The starting design was a 123-residue nanobody directed at a bacterial AraC-type arabinose-binding/dimerisation domain-containing protein. Residues are numbered sequentially along each chain, not by an antibody scheme.

Target sequence: MQTASIFQNVTFQDKKPKMDLLLETNGSKEYRLAFAEGQYLKEHTTAASIIVEIVEGNIDFGVNGSKISLTKGMLVTLEPNVPHDLFAITQSIVRLSIHKKD

Starting nanobody: QVQLVESGGGLVQAGGSLRLSCAASGRISDNYAMAWFRQAPGKEREFVAAVDYDGDTEYADSVKGRFTISRDNAKNTVFLQMNSLKPEDTAVYYCAAVFHFGVARDLDLAAYWGQGTQVTVSS

CDR3 supplied the hydrophobic contacts at the centre of the interface. Its F99 lay against the target's M19, L41, H44 and T46, while H100 hydrogen-bonded to the backbone of target P17. Binder V103 and L109 both rested on target Y31. CDR1 met the target loop from K42 to T45, and binder aspartates formed salt bridges with three target lysines: D30 with K42, D54 with K15, and D106 and D108 with K29.

All structures and binding outcomes here came from computed models of the complex, not from experiments.

## Design 1: H100→F

H100→F was predicted to destabilize the complex severely. The histidine had touched target M19 and bonded to the P17 backbone, but no reliable binding mode emerged with phenylalanine. Its ring cannot donate that hydrogen bond, which may explain the loss.

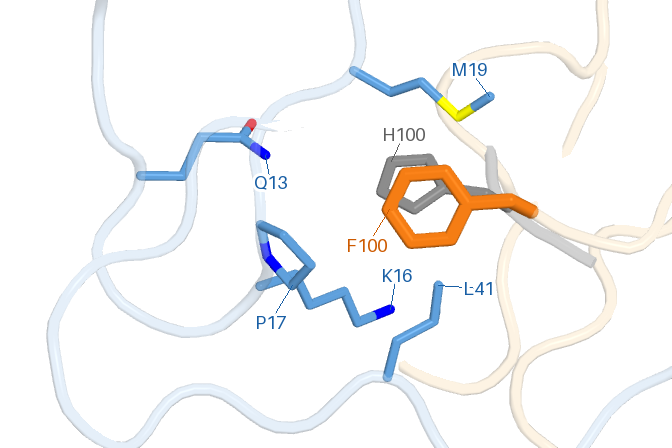
H100→F near target P17, M19 and L41, with the old side chain in gray, the new one in orange and target residues in blue. In every panel, a dashed line is a polar contact in that particular model; only those that persist from model to model count as bonds in the text.

## Design 2: F99→A + D106→Y

A large drop in affinity was expected from F99→A + D106→Y, and the nanobody could not be placed with confidence. Alanine removed the ring that had spanned target M19, L41, H44 and T46, while tyrosine removed the charge paired with target K29. Either could have been responsible.

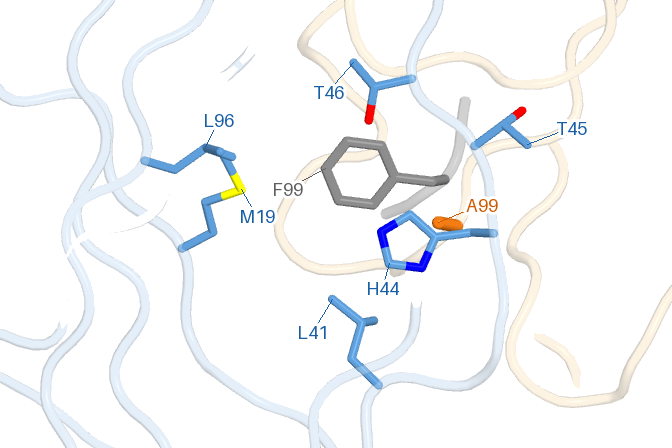
F99→A among target M19, L41, H44 and T46.

## Design 3: V103→L + D108→R

Together, V103→L + D108→R were predicted to destabilize the complex greatly, leaving its geometry uncertain. Leucine added bulk where valine had met target M19 and Y31, and arginine reversed a charge that had attracted target K29. Crowding and repulsion were both plausible, but were not separated.

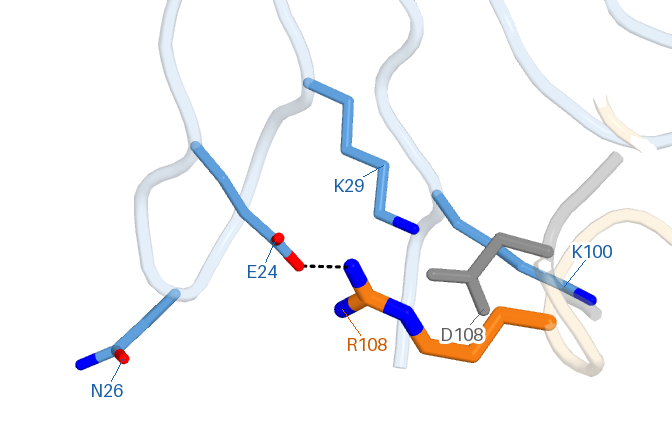
D108→R near target K29 and K100.

## Design 4: D54→E

D54→E was expected to reduce affinity sharply. The CDR2 aspartate had formed a salt bridge with target K15, and the mutant gave no trustworthy pose. Glutamate keeps the charge and adds only one methylene, so the contacts did not explain such a large effect.

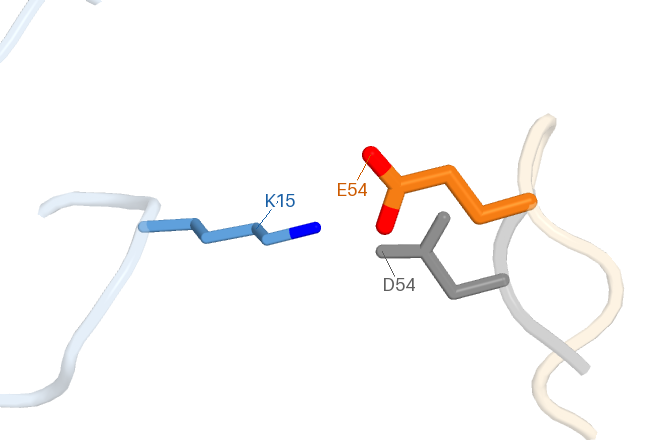
D54→E beside target K15.

## Design 5: N31→R + D106→S

With N31→R + D106→S, the complex was predicted to be less stable. Binder R31 traded packing on target L41 and K42 for a salt bridge and a hydrogen bond to E43, and binder Y53 picked up target K16. Serine 106 hydrogen-bonded to target K29 but lost the salt bridge and the bond to target Y31. The new contacts apparently did not repay the lost ones.

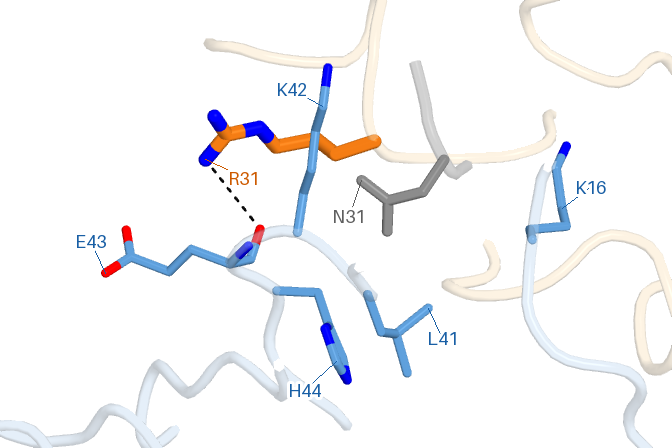
N31→R near target L41, K42 and E43.

## Design 6: H100→Y

H100→Y was expected to reduce affinity. Tyrosine kept the bond to the target's P17 backbone and extended the packing from M19 to K16, P17 and L41. Binder Y32 also gained a hydrogen bond to target T45, and D54 a salt bridge to target K16. The hydroxyl may be why tyrosine held a pose where phenylalanine had not, but the contacts did not show why it trailed histidine.

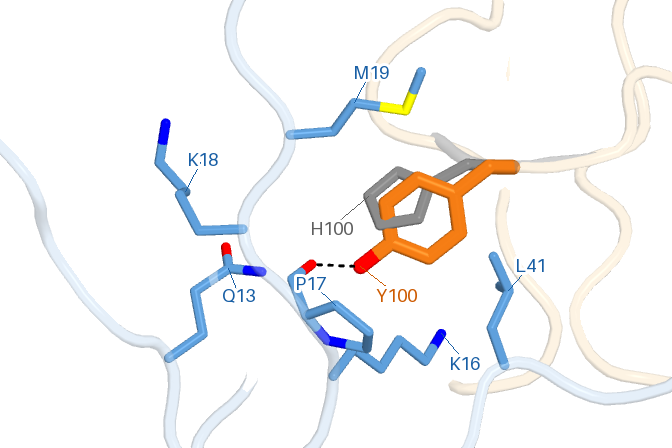
H100→Y near target K16, P17, M19 and L41.

## Design 7: H100→I

Substantial destabilization was predicted for H100→I, with no dependable model of the complex. Like phenylalanine, isoleucine has no side-chain donor for the target's P17 backbone. The substitutions at this position suggested that hydrophobic contact with target M19 was not enough without that bond.

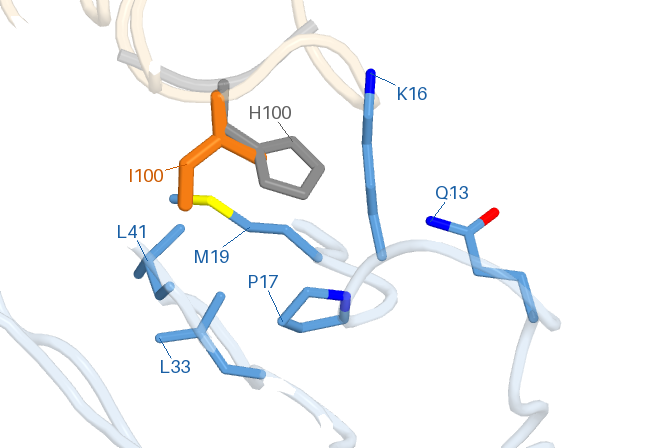
H100→I near target P17, M19 and L33.

## Design 8: L109→A

L109→A was predicted to stabilize the complex and became the working design. Leucine had packed against target Y31 and I98, whereas alanine only grazed T45, T46 and I98. Binder F99 now reached target I98, and D108 settled against target A48 with a main-chain hydrogen bond. D108 lost its salt bridge to target K29, and D30 its packing on target K42. Removing bulk probably let CDR3 seat more closely.

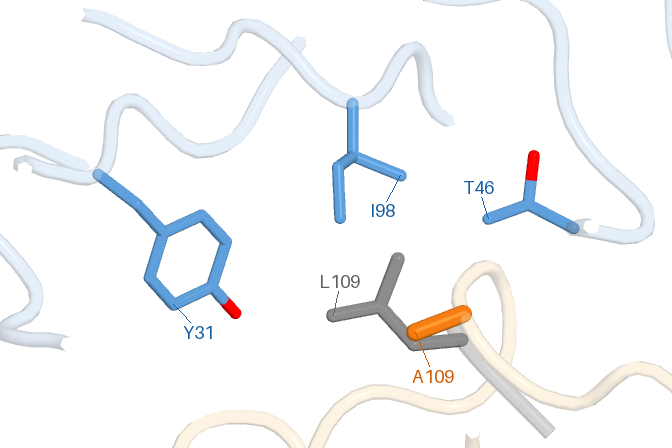
L109→A near target Y31, T46 and I98.

## Design 9: N31→S

Relative to the new working design, N31→S was expected to lower affinity. Asparagine had rested on target K42, but serine made only glancing contact with K16 and K42, and binder D108 lost its packing on target A48. Serine seemed too short to support this edge of the interface.

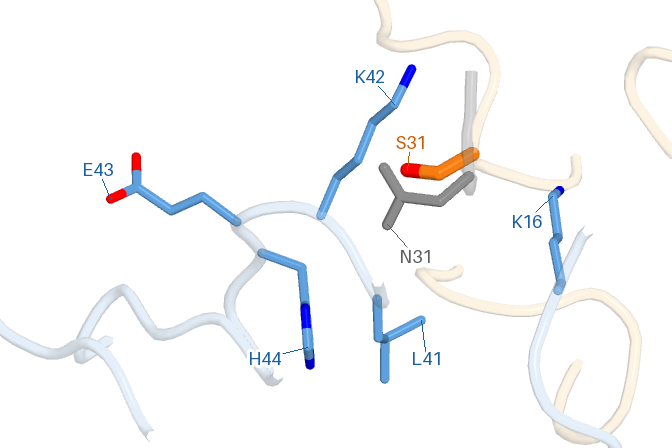
N31→S near target K16, L41 and K42.

## Design 10: D30→N + G102→F

D30→N + G102→F brought a steep predicted loss of stability and no credible pose. D30 had made a backbone hydrogen bond to target K16 and a salt bridge to K42, the latter impossible for neutral asparagine. Phenylalanine put a large ring where glycine had just brushed target M19 and Y31. Either the lost charge or a clash could have accounted for the result.

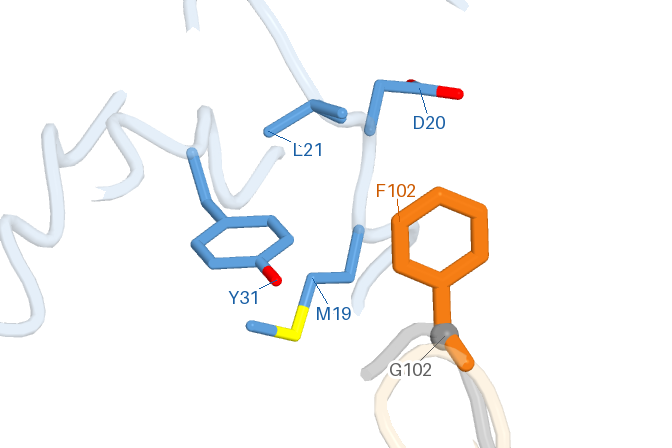
G102→F near target M19 and Y31.

## Design 11: V103→A

V103→A was expected to enhance affinity and joined L109→A in the working design. Alanine packed on target M19 and Y31 just as valine had, so the contacts offered no direct explanation. A single methyl group may simply have fitted that surface more comfortably.

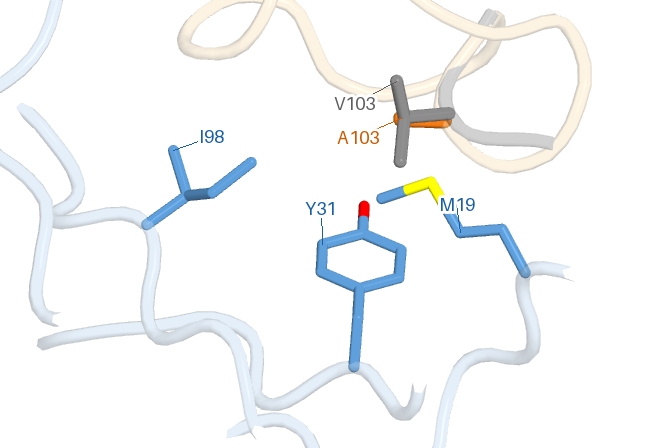
V103→A against target M19 and Y31.

## Design 12: D106→N

D106→N left predicted affinity essentially unchanged and was not kept. Asparagine preserved the packing on target K29 and the hydrogen bond to target Y31. It gave up the salt bridge and the packing on Y31, and binder D108 lost its main-chain bond to target A48. The charge therefore appeared dispensable when a similarly shaped polar group remained.

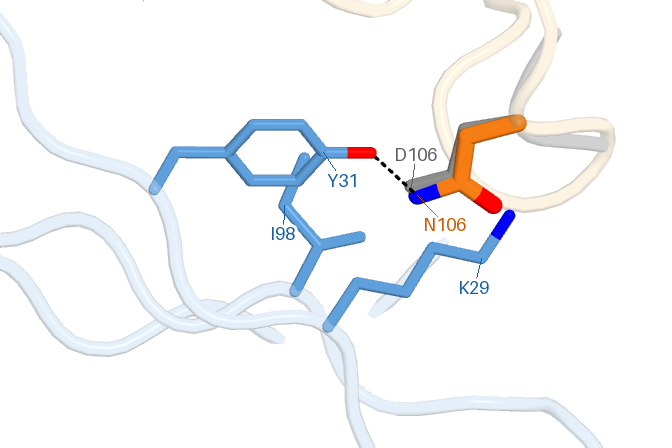
D106→N near target K29 and Y31.

## Design 13: S29→N + A111→S

The pair S29→N + A111→S was predicted to stabilize the complex, and both mutations entered the working design. Binder S29 had hardly reached target E43, whereas asparagine bonded to its backbone and packed on K42. Serine 111 kept alanine's contact with target T45 and added hydrogen bonds to its backbone and side chain. Binder N31 also gained a bond to the target's K42 backbone. Both mutations gave this loop polar partners, so neither could be credited alone.

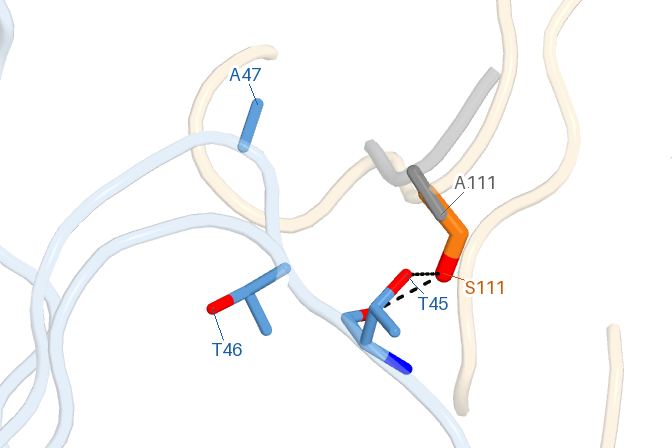
A111→S beside target T45, T46 and A47.

## Design 14: N31→S + A109→L

Affinity was expected to fall greatly with N31→S + A109→L. Serine lost asparagine's packing on target L41 and K42 and its bond to the K42 backbone. The restored leucine contacted target Y31, T46 and I98, but binder F99 lost target L96 and I98, and D108 no longer packed on target A48. Designs 8 and 9 suggested that both mutations contributed, with leucine perhaps propping CDR3 away from the surface.

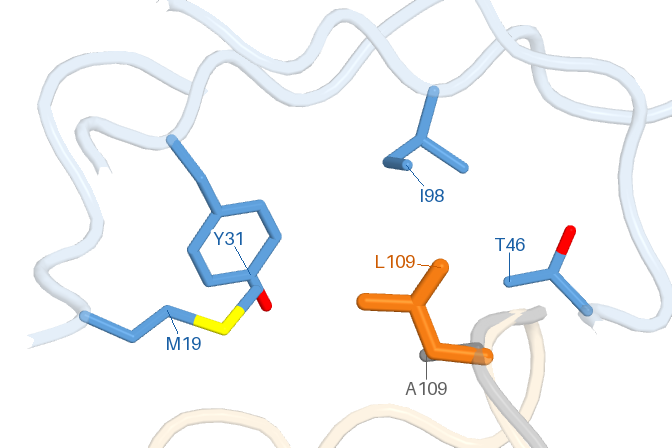
A109→L near target Y31, T46 and I98.

## Design 15: G102→K + A103→G

G102→K + A103→G was predicted to destabilize the complex heavily, and no convincing arrangement was found. Lysine brought a long, charged side chain close to target M19 and Y31, while glycine removed the methyl that had packed on them and probably loosened the loop. Their separate effects were unknown.

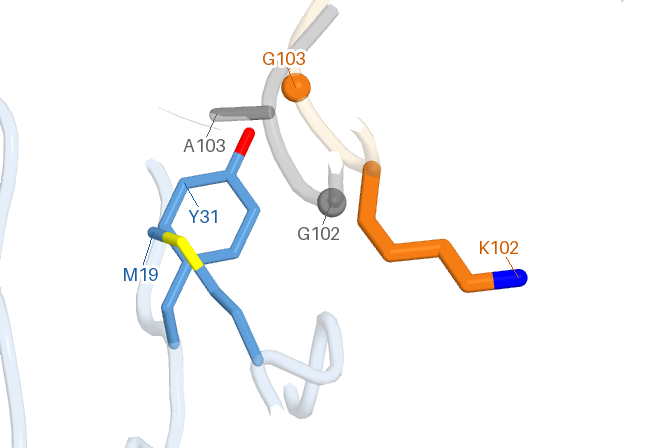
G102→K + A103→G near target M19 and Y31.

## Design 16: F99→I + D106→S

For F99→I + D106→S, a large reduction in affinity was expected. Phenylalanine had covered target M19, L41, H44, T46, L96 and I98, of which isoleucine retained only H44. Serine still touched target K29 but lost both packing and hydrogen bonding with target Y31, and binder S111 lost a bond to target T45. The missing ring was a likely cause, although the serine may have shared responsibility.

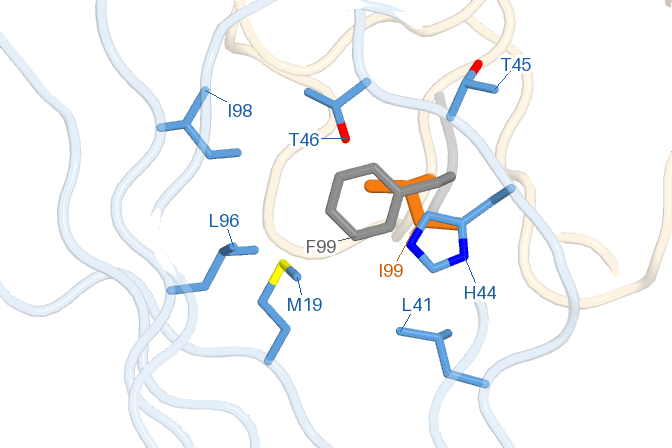
F99→I among target M19, L41, H44, L96 and I98.

## What the target wants from a binder

Design 13 was the best overall. It carried S29→N + V103→A + L109→A + A111→S, had a confidently modelled interface, and was predicted to form a far more stable complex than the starting nanobody.

Final sequence: QVQLVESGGGLVQAGGSLRLSCAASGRINDNYAMAWFRQAPGKEREFVAAVDYDGDTEYADSVKGRFTISRDNAKNTVFLQMNSLKPEDTAVYYCAAVFHFGAARDLDAASYWGQGTQVTVSS

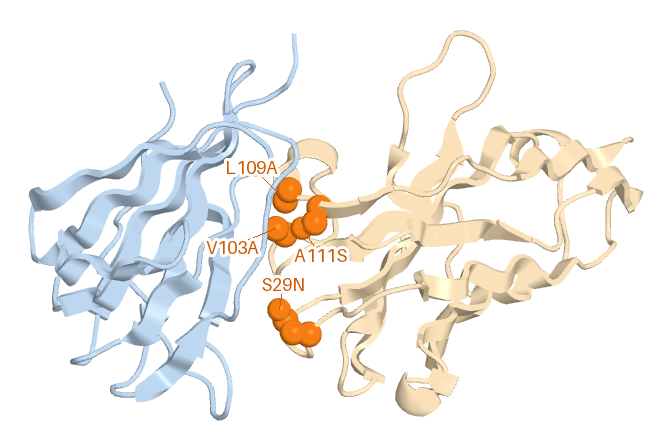
The final complex, with the target in pale blue, the binder in pale orange and the side chains that differ from the start as orange spheres.

The predictions favored an aromatic anchor, F99, on the target patch of M19, L41, H44, T46, L96 and I98, although it was only replaced in double mutants. Beside it, histidine was preferred at binder position 100, bonding to the target's P17 backbone. Alanine suited positions 103 and 109, apparently letting CDR3 lie close enough for the main chain of D108 and A110 to bond with target A47 and A48.

Around this core, the models favored compact polar side chains: asparagine at binder positions 29 and 31 for the backbone of target K42 and E43, serine at 111 for target T45, and aspartate or asparagine at 106 for target Y31. The best design also retained D30, paired with target K42, and D54.

The predictions argued against nonpolar residues at binder position 100, leucine at 109, serine at 31 and glutamate at 54. Replacing D30, G102 or D108 also deserved caution, though the evidence came only from paired mutations. Overall, close fit and hydrogen bonds to the target's backbone appeared more useful than added bulk.